A binder at this site on a bacterial acyl-CoA thioester hydrolase has to suit a chemically mixed surface. Nonpolar proline, alanine and leucine side chains lie among acidic and basic ones, spread over helices, loops and a short stretch of strand, and any polar group that becomes buried needs a partner in place of the water it loses.

Target sequence: MTDTSTDLPGLDDFPARSRDKLRYGDTDRQGHVNNAVFSTLLETGRVELLYPGDGTTMSDEGAAWVIVRIELDLVGEITWPGSVDIGTRVAKVGRSSVTMQQGLFQDGRAVARATTVIVQMDDKTRGSRPLSEELAERFRALQG

Starting nanobody (VHH, 112 residues): EVQLVESGGGLVQAGGSLRLSCVASGISLSGRFLAWYRQPPGNERDWVATISPRGPTYADSVKGRFTVSRDNAKNTLYLQMNSLEPEDTATYYCWDFSERIWGQGTLVTVSS

In silico complex, binder last:
Amino acid sequence: MTDTSTDLPGLDDFPARSRDKLRYGDTDRQGHVNNAVFSTLLETGRVELLYPGDGTTMSDEGAAWVIVRIELDLVGEITWPGSVDIGTRVAKVGRSSVTMQQGLFQDGRAVARATTVIVQMDDKTRGSRPLSEELAERFRALQG
Amino acid sequence: EVQLVESGGGLVQAGGSLRLSCVASGISLSGRFLAWYRQPPGNERDWVATISPRGPTYADSVKGRFTVSRDNAKNTLYLQMNSLEPEDTATYYCWDFSERIWGQGTLVTVSS
């Protein structure tokens, strides 16, 4: 079997970083983290990029983000106890969409990678809405 | 311990200029994605500018008047503010995307 994990981005390749501490409840009886937790950890990274938490947001007025695609590669196991580092970067800025790339790392070892496409949706029309030029430039600044 | 410390704020007349500094300790600013935000009195914190390895980007309200830069030797992020207007009155904060930390802020007051 050819191991292609050596081509994976390292945590330092991600400009935006988050960290979550694992809970015993995240594990099965053998100490392995359930696959659903990978998605939760990735969500933390995306949310912390989009909504930094001090009244600032990366969104246009009257719009919201919707996920339209997630690709997830599970490349290693996460074990309890410990923490998981989460890297997030912008890969592509579309007209109404942003493609994000993410990695999960435990103790420096890549355990997952993901590509997520989010779309800006107008709150009233519920249709896709082009990013303002200002917002698009904010995301382009975060391309790694 | 990682810290960001802003300085350089003060009172300035409209049309004037001011340079803000954000000195980092505990991390190197080289190659990092960094931003300036501002919080006008009684208002939410607004994005001002971001600097990354791809270069700077600016909010529409400050384009052409403000310049963000970094000096890796001094481990310092700068915001050069020219042609200041009373609407630029705010507390200015620097932000680091990887450590997810804010500085304490520095107050800029622009009088008419």

All structures here are predicted, and every binding outcome is computed from them rather than measured. Numbering runs sequentially along each chain, not by an antibody scheme. Each candidate is made from, and compared with, the reference, meaning the best design so far.

At the start, the binder's CDR3 lies against target Pro15, Arg17, Glu48 and Leu142. Its Phe33, in CDR1, spans target Pro15 and Ala141 to Gln143, while CDR2 gathers around target Ala141. Framework residues reach target Asp54, Thr56, Glu134 and Arg138.

Candidate G55R — predicted effect: unfavorable for binding. Binder Gly55, in CDR2, has no persistent partner, whereas arginine hydrogen-bonds to the backbone of target Gly144. The nanobody also docks differently, so the new bond is not simply an addition to the old interface. The starting design remains the reference.

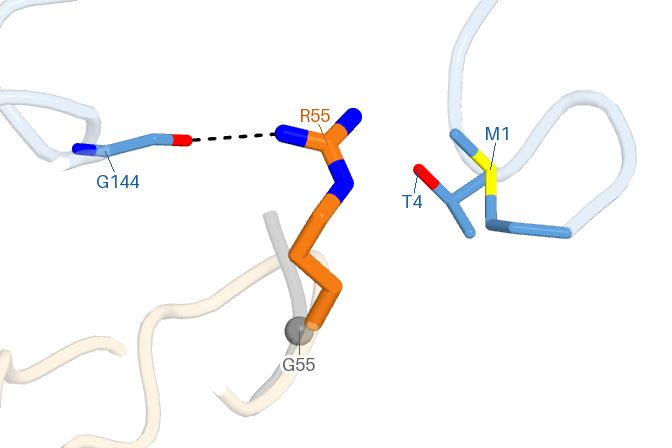
G55R near target Met1, Thr4 and Gly144, with the old binder overlaid on the new pose, the old side chain in gray, the new in orange and target residues in blue. Each close-up shows one of several predicted models, with close polar atoms joined by dashes; the description keeps to bonds found in a majority of the models.

The model says G55R+P56T weakens the interface with the target. Binder Arg55 again bonds to the backbone of target Gly144 and now rests against it too, while neither proline nor threonine at 56 makes a lasting contact. The docking is again altered, and the pair is dropped.

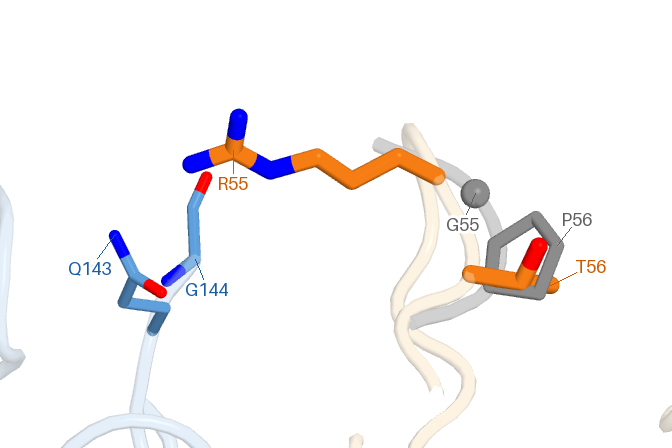
G55R+P56T near target Gln143 and Gly144, with the old binder overlaid on the new pose.

According to the structural model, G55R+T57V+F97Y increases binding to the target. In CDR2, Val57 replaces a hydroxyl with a methyl, keeping target Ala141 and adding Glu137, which binder Arg55 only grazes. In CDR3, Tyr97 keeps the contact with target Leu142 and gains a main-chain hydrogen bond with target Arg17. Binder Phe33 loses target Gln143, and binder Arg45 loses its salt bridge to target Asp54. Better packing or backbone pairing could explain the gain, but their shares cannot be separated. This becomes the reference.

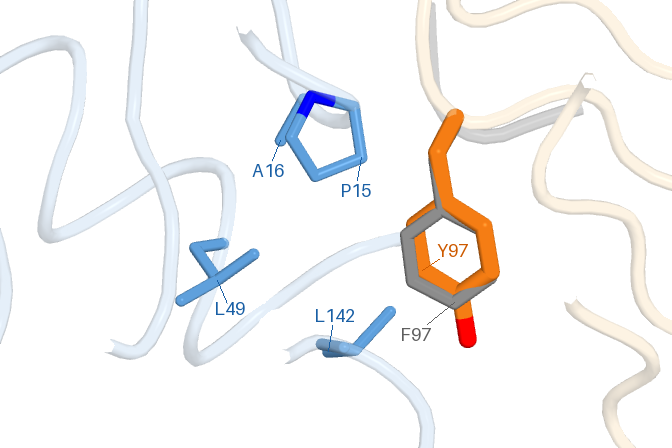
F97Y with target Pro15, Ala16, Leu49 and Leu142.

Candidate F33V — predicted effect: favorable for binding. The smaller CDR1 side chain gives up target Ala141 but still covers Pro15 and Leu142. Binder Arg45 recovers its salt bridge to target Asp54, and binder Tyr97 reaches target Ala16, suggesting that removing the ring lets the rest of the surface settle. Val33 is carried forward.

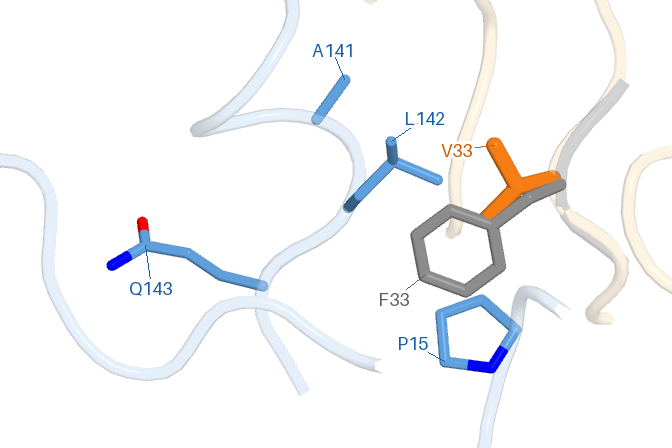
F33V with target Pro15, Ala141, Leu142 and Gln143.

The model says Y97E greatly weakens the interface. Binder Tyr97 lies against target Ala16 and Leu142 and pairs with the backbone of Arg17; with glutamate, the nanobody cannot be placed reliably. A likely reason is that a carboxylate is costly to bury where an aromatic ring covers nonpolar groups. Tyr97 stays.

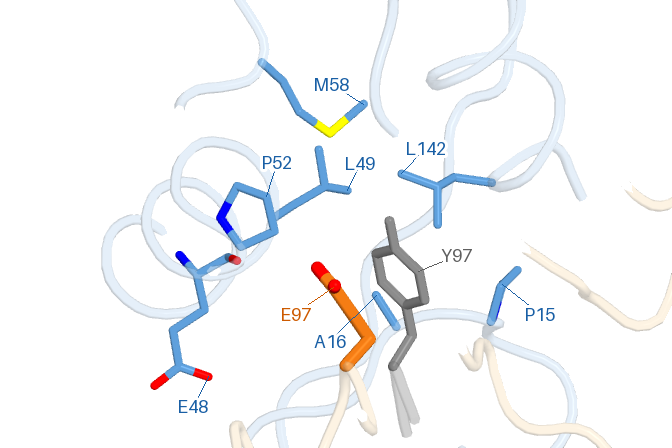
Y97E among target residues including Pro15, Ala16, Leu49 and Leu142.

According to the structural model, A59V+S98N sharply decreases binding. In CDR2, Val59 firms up alanine's marginal contact with target Glu134. In CDR3, Asn98 still meets target Arg17 and bonds to the backbone of Pro15, but the main-chain-to-main-chain bond of Ser98 is gone. That loss may matter most, though neither substitution is tested alone. The reference stands.

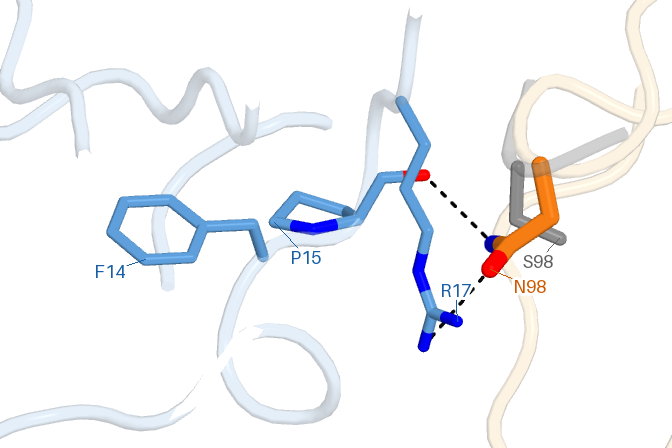
S98N with target Phe14, Pro15 and Arg17.

Candidate R100N — predicted effect: strongly unfavorable for binding. Arg100, in CDR3, lies along target Arg17, Ser18 and Glu48, holding Glu48 by both a salt bridge and a hydrogen bond to its backbone. Asparagine is short and neutral, so it probably cannot replace either, and no dependable complex emerges. Arg100 is kept.

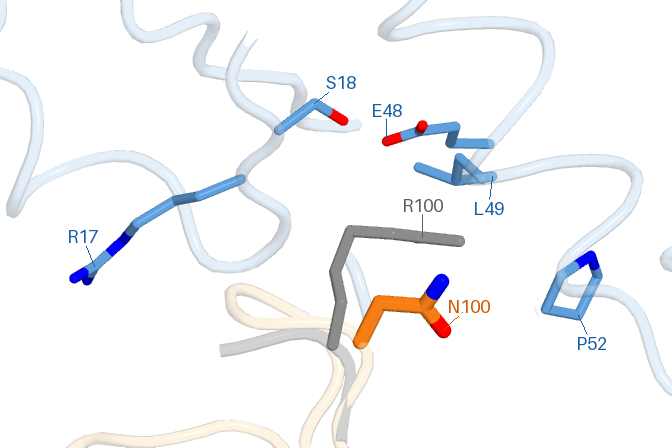
R100N overlaid on the earlier design's pose, with target Arg17, Ser18, Glu48, Leu49 and Pro52.

The model says A59N+S98R+R100N greatly weakens the interface. In the reference, these positions respectively brush target Glu134, pair with Pro15 and hold Glu48. The candidate's placement is too uncertain for new contacts to be read. Since R100N alone has a similar result, all that can be said of the other two is that they do not rescue it. None is kept.

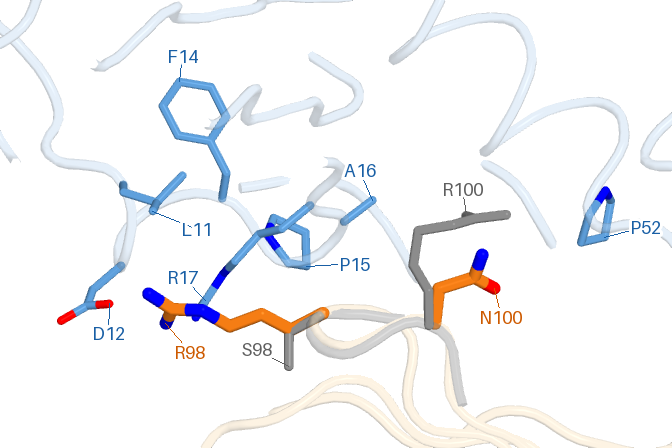
R100N and S98R overlaid on the earlier design's pose, with target residues including Pro15, Ala16, Arg17 and Pro52.

According to the structural model, V33A+V57L+S98E sharply decreases binding. It trims the side chain covering target Pro15 and Leu142, lengthens the one against Glu137, and brings a carboxylate toward Arg17. Again no trustworthy docking results, so contacts cannot identify the cause. The reference is unchanged.

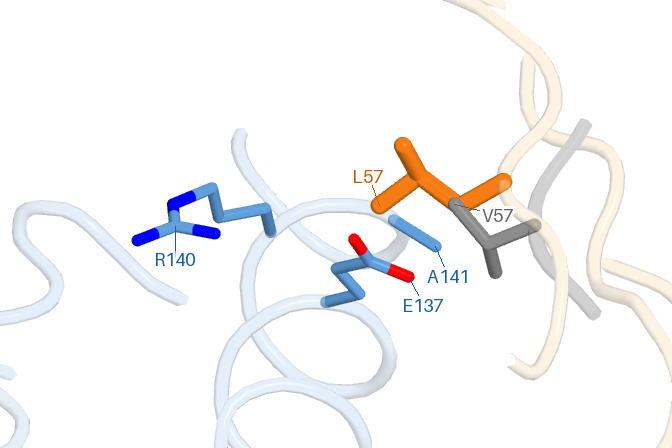
V57L with target Glu137, Arg140 and Ala141.

Candidate S98E — predicted effect: unfavorable for binding. Binder Glu98 forms a salt bridge with target Arg17, and binder Arg32 no longer sits near that like charge. Both changes would ordinarily help, but the backbone bond to target Pro15 disappears. Main-chain pairing appears to be worth more here than charge matching, and serine stays.

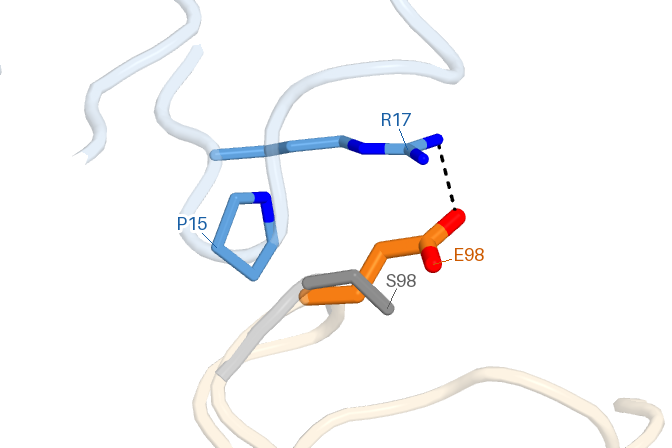
S98E with target Pro15 and Arg17.

The model says S98G+R100Y greatly weakens the interface. Binder Gly98 only skims target Pro15 and Arg17, while binder Tyr100 leans on target Glu48 without arginine's salt bridge or hydrogen bond. The nanobody shifts, plausibly because CDR3 has lost polar anchors at both positions. The pair is discarded.

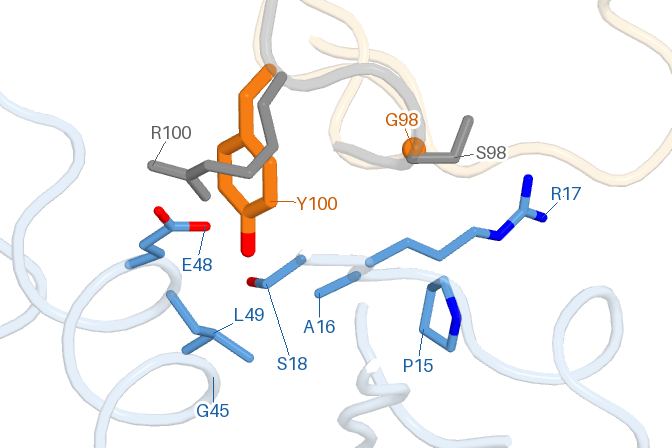
R100Y and S98G with target residues including Pro15, Arg17, Ser18 and Glu48.

According to the structural model, R55G+S98A increases binding. Binder position 55 has no stable contact before or after its return to glycine. Ala98 retains both the backbone bond to target Pro15 and the contact with Arg17, so neither needs serine's hydroxyl. Binder Ser52 also gains packing against target Ala141. These modest changes do not show which substitution helps, and both enter the reference.

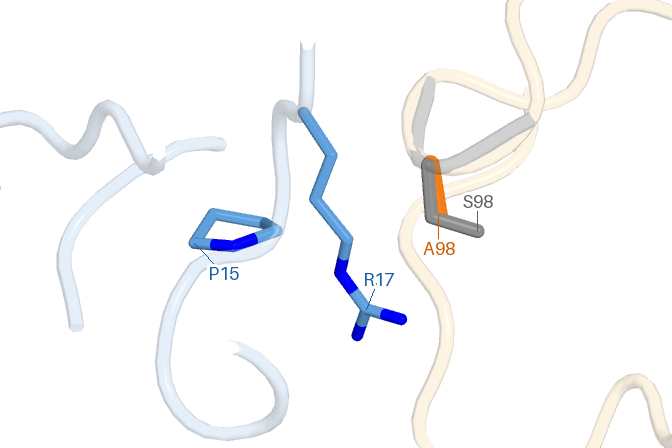
S98A with target Pro15 and Arg17.

Candidate V33Y+A98I — predicted effect: strongly unfavorable for binding. Tyr33 adds target Ala141 to valine's contacts, while Ile98 stays against target Arg17 but loses the bond to Pro15. In CDR2, Ser52 stops packing against target Ala141, and Val57 moves from target Glu137 to Ala141. Extra bulk at either substituted position could be responsible, and neither change is kept.

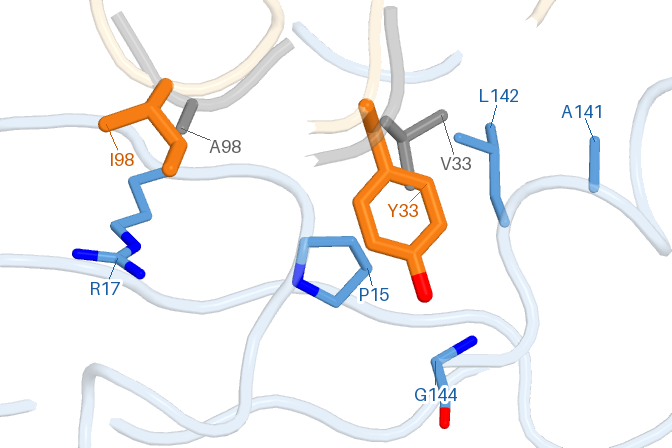
V33Y+A98I with target Pro15, Arg17, Ala141, Leu142 and Gly144.

The model says R32T+V33I+T50S greatly weakens the interface. In CDR1, Thr32 removes a positive charge near target Arg17, and Ile33 keeps target Pro15 and Leu142. In CDR2, Ser50 lacks threonine's methyl and scarcely reaches target Ala141. That loosening may contribute, but the contacts do not explain so large a drop. The reference holds.

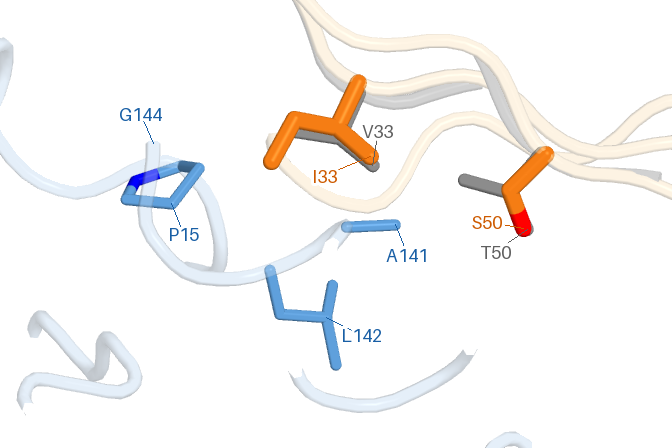
V33I and T50S with target Pro15, Ala141, Leu142 and Gly144.

According to the structural model, V33F decreases binding. The restored ring adds target Ala141 and Gln143, and binder Lys63 gains a salt bridge to target Glu137. However, packing is lost between binder Ser52 and target Ala141, and between binder Trp95 and target Pro52. As in the earlier comparison, phenylalanine seems to touch more locally at the expense of fit elsewhere. Valine stays.

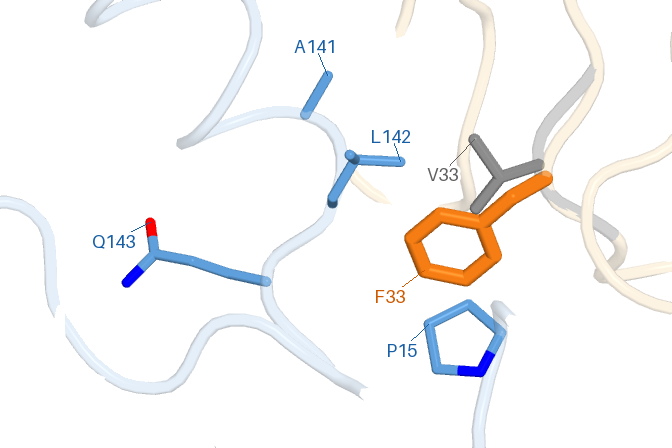
V33F with target Pro15, Ala141, Leu142 and Gln143.

Candidate R54W+W95Y — predicted effect: strongly unfavorable for binding. Arg54, in CDR2, hydrogen-bonds to target Gln143, whereas tryptophan lies among target Val47, Leu50, Trp65 and Ile67. In CDR3, Tyr95 trades contact with target Pro52 for a bond to the backbone of target Gly55. The nanobody moves, and its Arg100 loses the bond to the backbone of target Glu48. The new hydrophobic contacts may pull it out of position, though the two substitutions are not separated. Both are dropped.

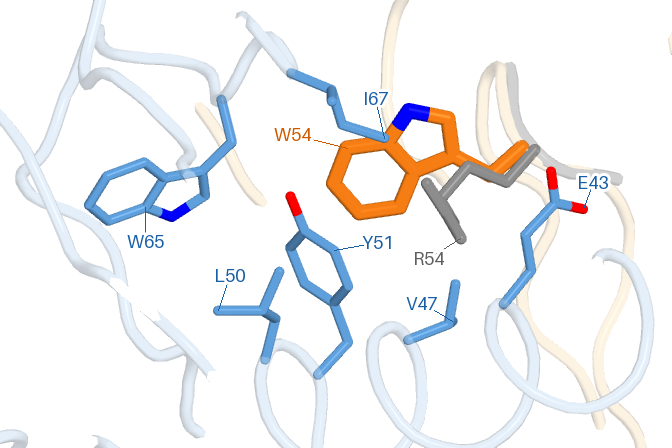
R54W among target residues including Val47, Leu50, Trp65 and Ile67, with the old binder overlaid on the new pose.

The model says S52T weakens the interface. Threonine in CDR2 still touches target Ala141 but lacks serine's hydrogen bond to its backbone, perhaps because the added methyl turns the hydroxyl away. Binder Val33 also loses target Leu142, and binder Trp95 loses target Pro52. New contacts from binder Glu44 and Arg54 evidently do not compensate, and Ser52 stays.

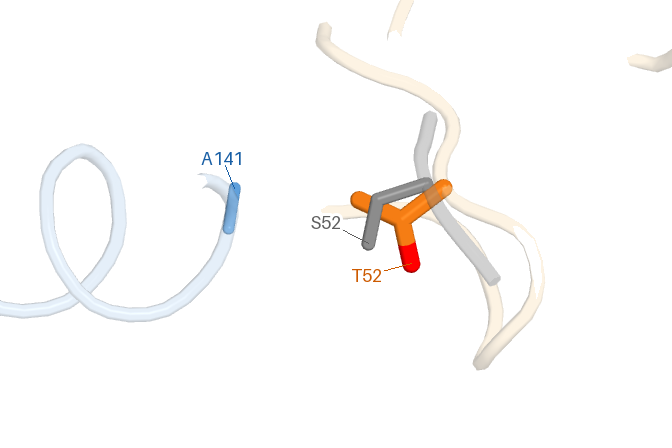
S52T with target Ala141.

The best design overall is the reference established by R55G+S98A. It differs from the start by F33V+T57V+F97Y+S98A and is predicted to bind far better, with a confidently modelled interface.

Final sequence: EVQLVESGGGLVQAGGSLRLSCVASGISLSGRVLAWYRQPPGNERDWVATISPRGPVYADSVKGRFTVSRDNAKNTLYLQMNSLEPEDTATYYCWDYAERIWGQGTLVTVSS

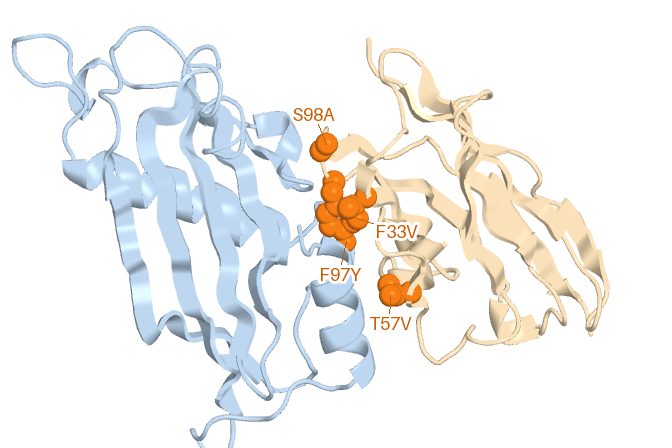
The whole final complex, with the target in pale blue, the binder in pale orange and the side chains that differ from the start as orange spheres.

The predictions favor a CDR3 that pairs its backbone with target Pro15 and Arg17. That goes with an aromatic residue at binder position 97 against target Leu142, alanine or serine at 98, and arginine at 100 to hold target Glu48. Around target Ala141 and Leu142, they favor compact binder side chains: valine over phenylalanine at 33, and serine over threonine at 52. Binder Thr50, Arg54, Val57 and Trp95 fill out the interface, though their individual worth is not isolated. The framework's Tyr37, Arg45, Trp47, Asp60 and Trp102 also contact the target but are never varied.

The predictions argue against glutamate at binder position 97 or 98, against giving up Arg100, and for caution with large CDR2 substitutions that come with a changed docking. On this surface, an extra salt bridge or a wider patch of contact is not expected to help if it costs a backbone hydrogen bond or loosens the fit elsewhere.